# Substitutions in a minibinder against a dual specificity protein phosphatase

The target is a dual specificity protein phosphatase from Caligidae: MSFSMDPRSVNATTGKYLMRTFNVEPPEKRLMPGYPTFRGYGDRLKIGIDCDEIYPGIIIGSGITAKNMDYLNKIGITHILNTAENDVNLNPGKFAKQGIRYKGFRCMDVPHADISQYFDECAEFIDLALSFSQTKVFVACLLGFSRSTAIVAAYLMKKKGFTATQAITEMRSIREVKPNVGFLQQLGKLDDTLRKERFRRKY

Starting minibinder: MNLVEITFRLLRYALRRFPDEREVEATMPAQDEEELEEARAAAEEVARADDDEVARIEVDGDQVAFTLERR

The two are predicted to dock like this:
């Protein structure tokens, strides 16, 4: 058997390992979609736009950025996923008029909220969107750090074969994402489930 | 949340992230007259508030300027 593990790894959910990813500062040099020069968070706030393309065709950003229809059109958004309808009021009709597909749900950004109930349907929404050419998905929550991150991480895990740690580490190399501890634990549980499913299929 | 509530949540996060900064600011275009009216009402309310953080809102045409400062 090639899966001998550290005793702390066995006694802890993958969520504890995920907490260690937040000790690494993200790179300073990532360009926002549609901008030719680097903008730090303070400069982003001044223009009311804060988002990053954390995976080809997937942009995570703030609720205020998601309300900026001119910007979304400028950068070619074709699909929007609102992971925080309780905090960010987006008008689906305005998106429909622009030919932008809308999906949304309500979820509190608290450790005991069950965001995992949305993993499957959101992963399917993102995967279907990216199966077409020239598509881009904007995934929004209030700040673009917690709920949207958990949803995109779940997509990367379910559809692109990432582990939870790989998904979060890759996103943090681009955007300073930080899902709450409960969401990290839910991603850890998903990671365990997917690992078992891959093992069964192999053997 | 409306435009005002969302923007101040962003500014409070920015103050935590940049502890050496005494104030942070943002300027946002209002998307319609409802957002402008919300901003004008909030400007009156924040001018009277006595919080740990001092908030200011100024409306100029369709532009809304927000400032949040450490007390």
């Amino acid at each position: 058997m090639s899966f001998s593990m550290d005793p702390r790894s066995v006694n802890a959910t993958t969520g504890k390992y995920l907490m260690r990813t937040f000790n690494v500062e993200p790179p300073e040099k990532r360009l926002m979609p549609g901008y030719p020069t680097f903008r730090g968070y303070g400069d982003r706030l001044k223009i009311g736009i804060d988002c990053d393309e954390i995976y080809p065709g997937i942009i995570i950003g703030s609720g205020i950025t998601a309300k900026n229809m001119d910007y979304l059109n400028k950068i070619g958004i074709t699909h929007i996923l609102n992971t925080a309808e309780n905090d960010v009021n987006l008008n689906p009709g305005k998106f429909a008029k622009q030919g932008i597909r809308y999906k949304g749900f309500r979820c509190m950004d608290v450790p005991h909220a069950d965001i995992s109930q949305y993993f499957d349907e959101c992963a399917e929404f993102i995967d279907l969107a990216l199966s077409f050419s020239q598509t881009k998905v904007f995934v929004a929550c209030l700040l673009g750090f917690s709920r949207s991150t958990a949803i995109v991480a779940a997509y990367l895990m379910k559809k692109k074969g990432f582990t939870a740690t790989q998904a979060i580490t890759e996103m943090r190399s681009i955007r300073e994402v930080k899902p709450n501890v409960g969401f990290l634990q839910q991603l850890g549980k998903l990671d365990d489930t997917l690992r078992k499913e891959r093992f069964r299929r192999k053997y | 949340m409306n435009l005002v509530e969302i923007t101040f949540r962003l500014l409070r996060y920015a103050l935590r992230r940049f502890p050496d900064e005494r104030e942070v600011e943002a300027t946002m275009p209002a998307q319609d007259e409802e957002e402008l009216e919300e901003a004008r009402a909030a400007a009156e309310e924040v001018a009277r508030a006595d919080d740990d953080e001092v908030a200011r809102i100024e409306v100029d045409g369709d532009q809304v300027a927000f400032t949040l400062e450490r007390r």

All structures and binding effects here are computed estimates, which only experiments could confirm.

## The first helix and the N-terminus

Q: Leu10, in the binder's first helix, rests against target Leu45, Ile64 and Leu143. What does p.Leu10Arg do?

A: The design ranks lower than its parent, the starting sequence. No reliable bound arrangement emerges, but a long, charged side chain probably fits poorly among these hydrophobic residues.

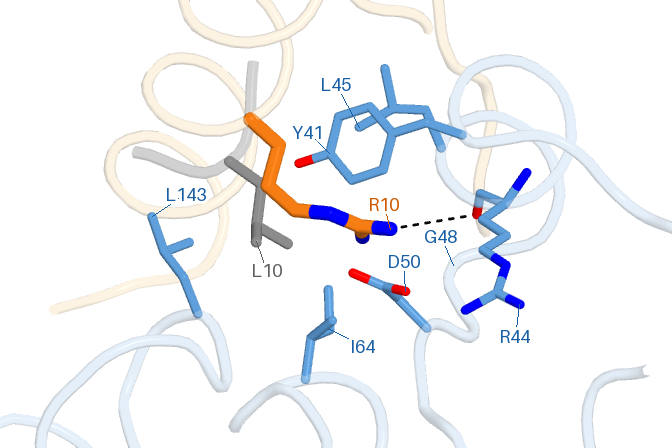
p.Leu10Arg near target Leu45, Ile64 and Leu143, with the old side chain gray, the new one orange and target residues blue. Only one of the repeated predictions is pictured each time, with dashes for its possible hydrogen bonds; the discussion ignores those that don't recur across predictions.

Q: One turn along, binder Tyr13 contacts target Tyr41, Leu143 and Phe145. How does p.Tyr13Lys fare?

A: It is predicted to diminish binding. The new contacts are uncertain, though flexible, charged lysine seems a poor replacement for a flat ring on this largely aromatic patch.

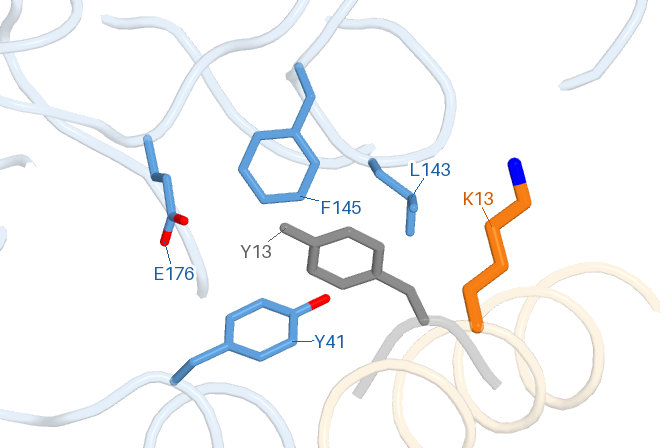
p.Tyr13Lys beside target Tyr41, Leu143, Phe145 and Glu176.

Q: What if p.Tyr13Trp replaces that tyrosine, offering the same target patch a different ring?

A: This also ranks lower, so Tyr13 stays. The binder cannot be placed with confidence. Aromatic character alone appears insufficient, and the site may need tyrosine's size or hydroxyl.

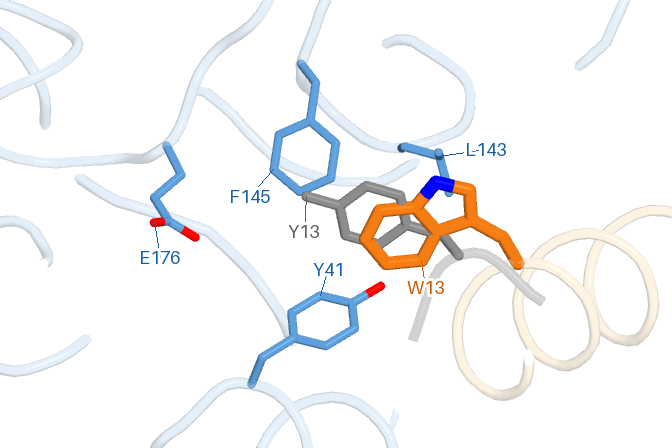
p.Tyr13Trp beside target Tyr41, Leu143, Phe145 and Glu176.

Q: Binder Met1 lies against target Asp87 and Leu142, and its backbone hydrogen-bonds to that of Asp87. What follows from p.Met1His?

A: Predicted binding diminishes, and the docking is too uncertain to read. A rigid, polar ring may follow this surface less well than methionine's pliable chain.

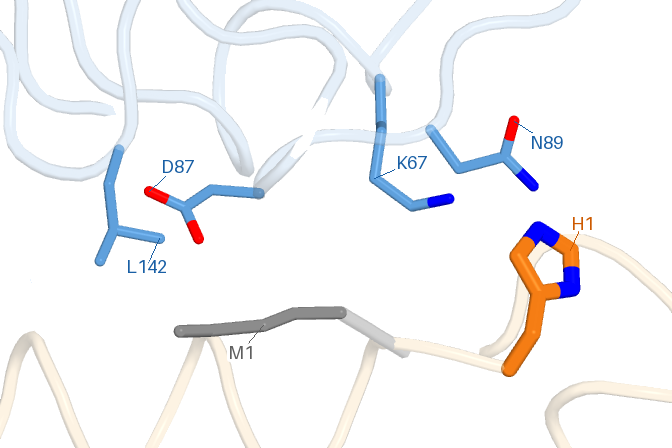
p.Met1His overlaid on the parent's pose, near target Asp87 and Leu142.

Q: Back at binder Leu10, among target Leu45, Ile64 and Leu143, what is the effect of p.Leu10Gln?

A: The design ranks far higher and becomes the parent. Gln10 keeps all these neighbours. Binder Thr7 now meets target Ile64, and binder Val24 meets target Leu45. Meanwhile, binder Ala14 leaves target Tyr41, and binder Glu25 loses its packing and salt bridge with target Lys46. Shorter than arginine and uncharged, glutamine plausibly preserves the packing while bringing an amide near polar target groups such as Ser62.

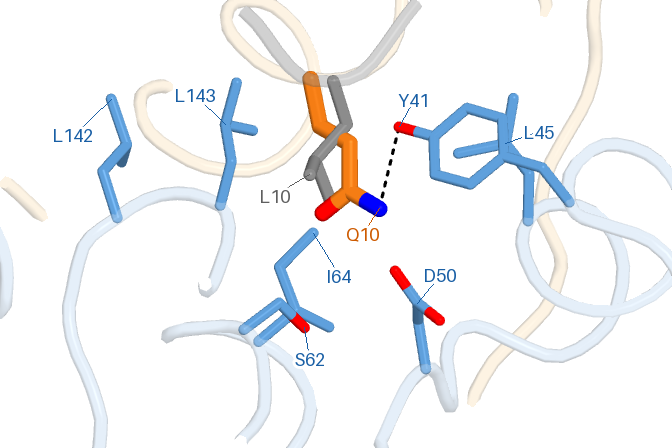
p.Leu10Gln among target Tyr41, Leu45, Ser62, Ile64 and Leu143.

## The first strand and the helices

Q: Ala26, on the binder's first strand, only grazes target Leu45 and Lys46. How does p.Ala26Leu compare?

A: It ranks far lower than the parent. Leu26 does reach target Leu45 and Gly48, so the contacts alone do not explain the drop. Its shape may disturb how the strand sits.

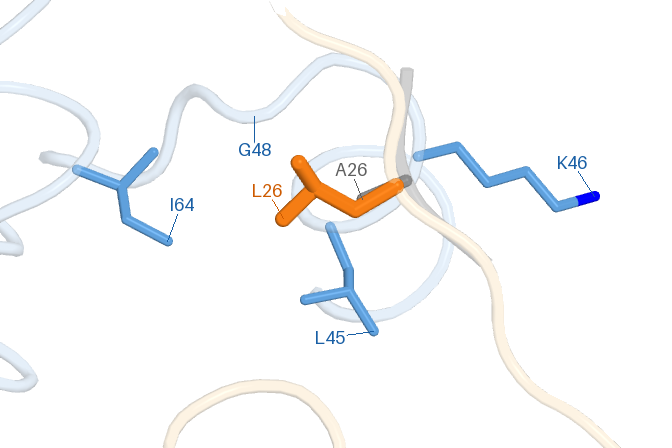
p.Ala26Leu facing target Leu45, Lys46, Gly48 and Ile64.

Q: Early in the first helix, binder Leu3 makes marginal contact with target Lys67. What happens with p.Leu3Ile?

A: The substitution is predicted to diminish binding greatly. Ile3 brushes target Ile64 instead. Binder Thr7 and Val24 lose their contacts with target Ile64 and Leu45, while binder Glu25 regains target Lys46. Isoleucine branches at its beta carbon, next to the backbone, which suits helices less well and may shift this one.

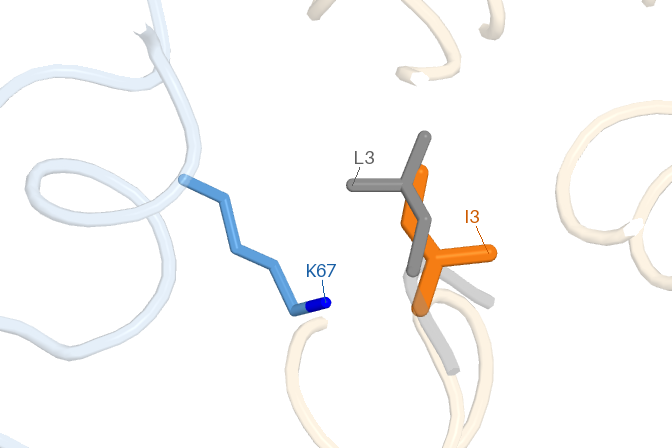
p.Leu3Ile near target Lys67.

Q: In the parent, binder Arg9 just skims target Leu142 from the same helix. What does p.Arg9Ala do?

A: It ranks higher and is carried forward. Ala9 also only skims Leu142, so the contacts offer no clear explanation. Alanine may help by favoring the helix and removing a mobile, charged chain that contributes little packing.

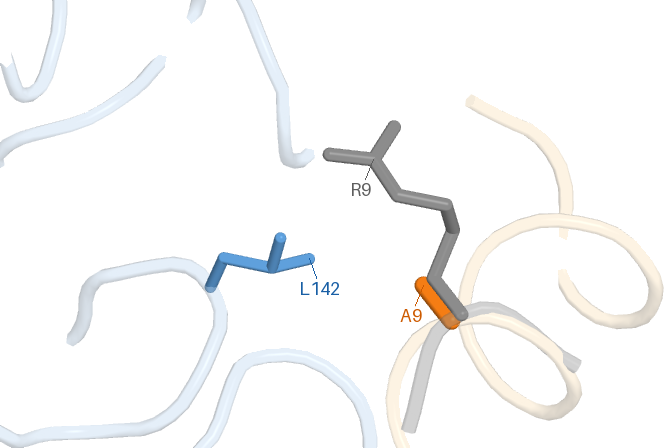
p.Arg9Ala next to target Leu142.

Q: Glu35, in the binder's second helix, forms a salt bridge with target Lys67. Where does p.Glu35Lys rank?

A: Far lower, with no dependable model of the complex. The likely cause is that reversing the charge turns attraction to Lys67 into repulsion.

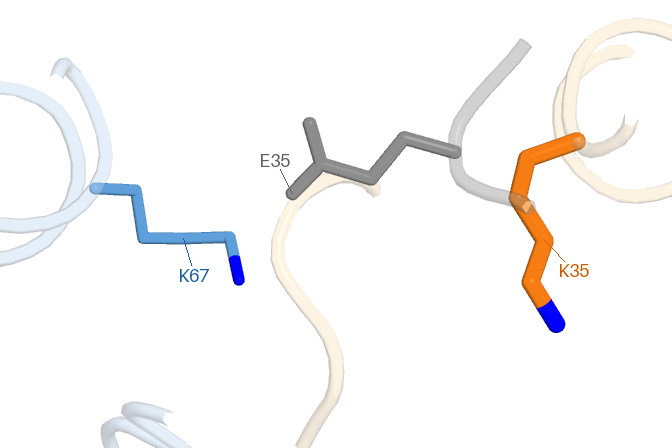
p.Glu35Lys overlaid on the parent's pose, opposite target Lys67.

## Around target Asp87, Ile64 and Leu45

Q: Binder Met1 still touches target Asp87 and Leu142 and shares a backbone hydrogen bond with Asp87. How does p.Met1Leu fare?

A: It is predicted to diminish binding. Leu1 retains both interactions with Asp87 but loses Leu142. Binder Leu3, Ile6 and Gln31 also part from target Lys67, Val88 and Asn68, respectively. Together with the histidine design, this suggests that methionine's unbranched reach matters.

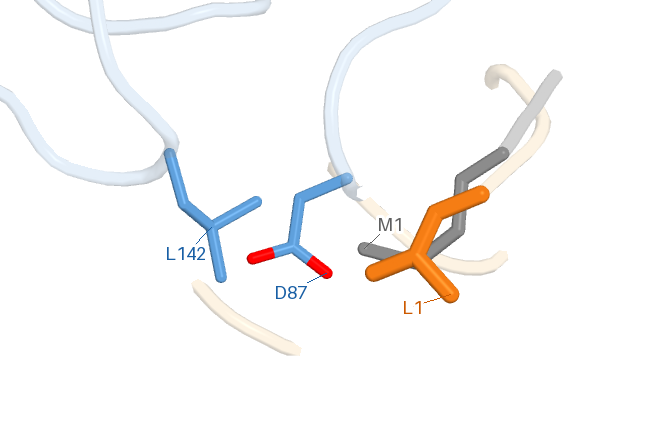
p.Met1Leu beside target Asp87 and Leu142.

Q: From the first helix, binder Ile6 nestles against target Ile64, Val88 and Leu142. What comes of p.Ile6Leu?

A: The design ranks about level with the parent, which is retained. Leu6 keeps Ile64 and Val88 and trades Leu142 for target Lys67. Binder Gln10 gains a hydrogen bond to target Ser62, while binder Met1 and Leu3 lose packing against target Asp87 and Lys67. These gains and losses may roughly cancel.

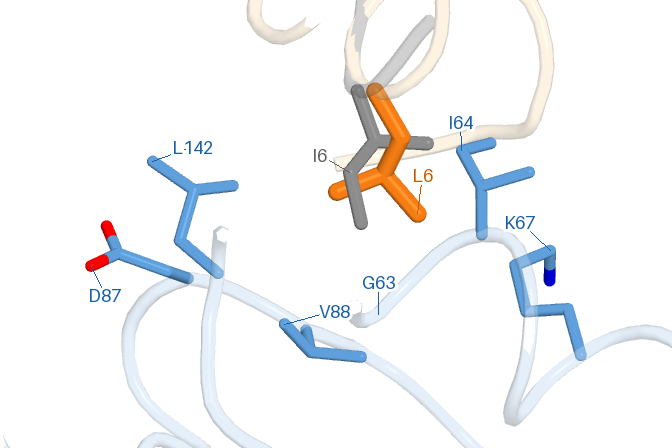
p.Ile6Leu among target Ile64, Lys67, Val88 and Leu142.

Q: Further along that helix, binder Leu11 leans on target Leu45. What is expected of p.Leu11Ser?

A: Predicted binding diminishes sharply, and the binder's position is unresolved. Small, polar serine probably gives up the hydrophobic contact and may also weaken the helix.

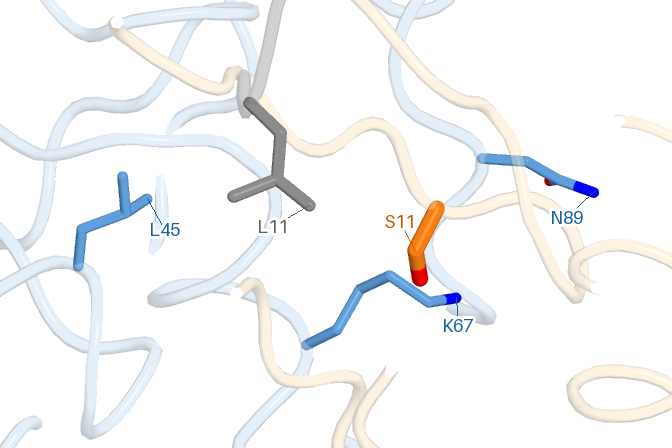
p.Leu11Ser overlaid on the parent's pose, with target Leu45, Lys67 and Asn89.

Q: Binder Thr7, also in the first helix, touches target Ile64. How does p.Thr7Ile compare?

A: This design ranks far lower. Ile7 still touches Ile64, and binder Glu25 gains contact with target Lys46, neither of which accounts for the fall. Threonine's smaller size or its hydroxyl may be important.

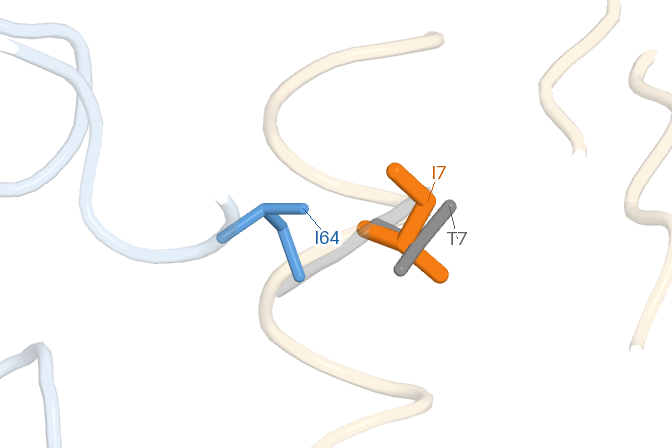
p.Thr7Ile beside target Ile64.

## The strand along target Leu45 and Lys46

Q: On the first strand, binder Glu25 has only glancing contact with target Leu45 and Lys46. What does p.Glu25Tyr do?

A: It is predicted to diminish binding substantially, even though Tyr25 lies against Lys46. The ring may not compensate for removing a negative charge near that lysine.

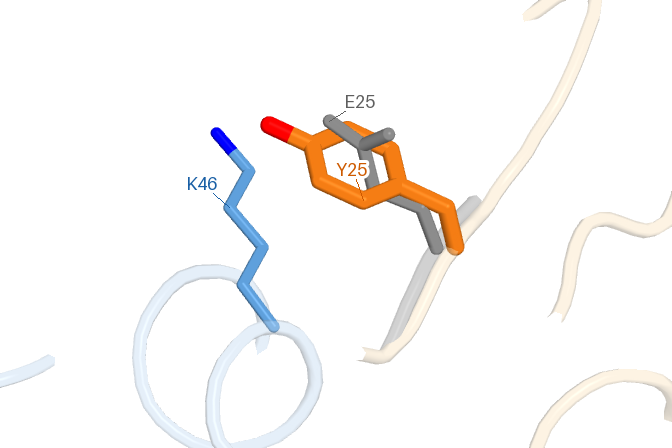
p.Glu25Tyr next to target Lys46.

Q: Binder Thr27 pairs with target Lys46 through a hydrogen bond between their backbones. What follows from p.Thr27Tyr?

A: The result ranks far lower. The hydrogen bond persists, and binder Ala14 and Met28 pick up target Tyr41 and Gly48, but binder Leu3 and Thr7 lose target Lys67 and Ile64. The bulky ring may tilt the binder, loosening the start of its first helix.

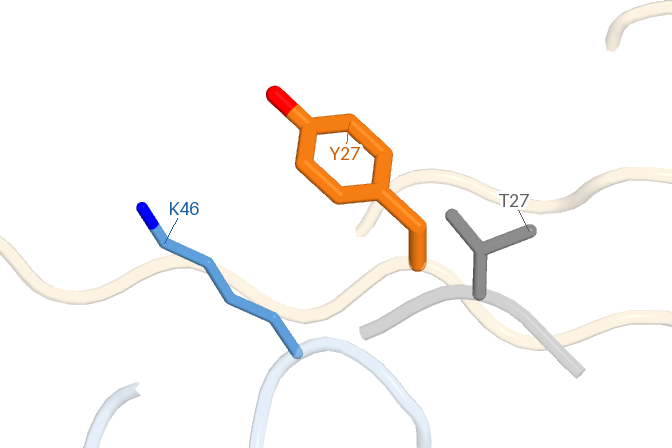
p.Thr27Tyr alongside target Lys46.

Q: Binder Ala26 still scarcely reaches target Leu45 and Lys46. How does p.Ala26Ile fare?

A: It is predicted to boost binding and is kept. Ile26 settles against Leu45, and binder Gln10 gains a hydrogen bond to target Ser62, although binder Thr7 leaves target Ile64. Since equally large leucine ranks far lower here, shape probably decides: beta-branched isoleucine favors strands and may fill the gap without disturbing the backbone.

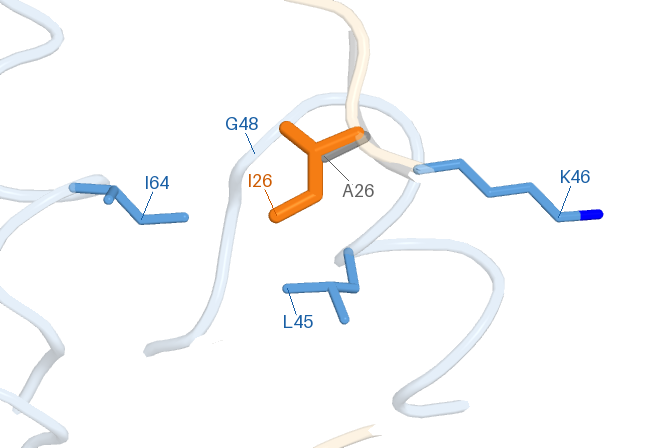
p.Ala26Ile facing target Leu45, Lys46, Gly48 and Ile64.

## The whole interface

The best design overall carries p.Arg9Ala + p.Leu10Gln + p.Ala26Ile and ranks far higher than the start: MNLVEITFAQLRYALRRFPDEREVEITMPAQDEEELEEARAAAEEVARADDDEVARIEVDGDQVAFTLERR

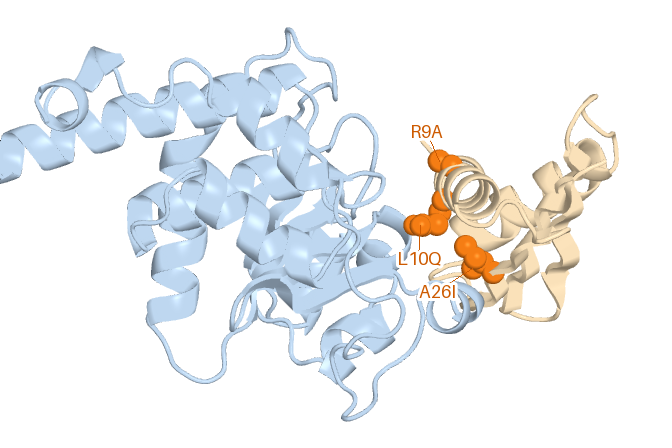
The final complex, with the target pale blue, the binder pale orange and the side chains from p.Arg9Ala + p.Leu10Gln + p.Ala26Ile as orange spheres.

The predictions favor a helix that covers the target's hydrophobic patch while meeting its polar groups. Binder position 10 does best with neutral glutamine, which in the final model contacts target Leu45, Ile64 and Leu143 and hydrogen-bonds to Tyr41 and Ser62. Binder position 13 prefers tyrosine against target Tyr41, Leu143 and Phe145. Elsewhere on the binder, the favored choices are flexible methionine at 1, leucine at 3 and 11, isoleucine or leucine at 6, threonine at 7 and small alanine at 9.

On the binder's strand, they favor beta-branched Ile26 against target Leu45, with acidic Glu25 on one side and, on the other, Thr27 paired to the backbone of target Lys46. Binder position 35 is best left acidic for target Lys67. Further modelled salt bridges, untested by substitution, join binder Arg17 to target Glu28 and Glu176, and binder Asp32 to target Lys94.

The predictions argue against positive charge at binder positions 10, 13 and 35, tryptophan at 13, histidine or leucine at 1, serine at 11, isoleucine at 3 or 7, leucine at 26 and tyrosine at 25 or 27. They reward side chains that fit the local shape and charge over those that merely add bulk.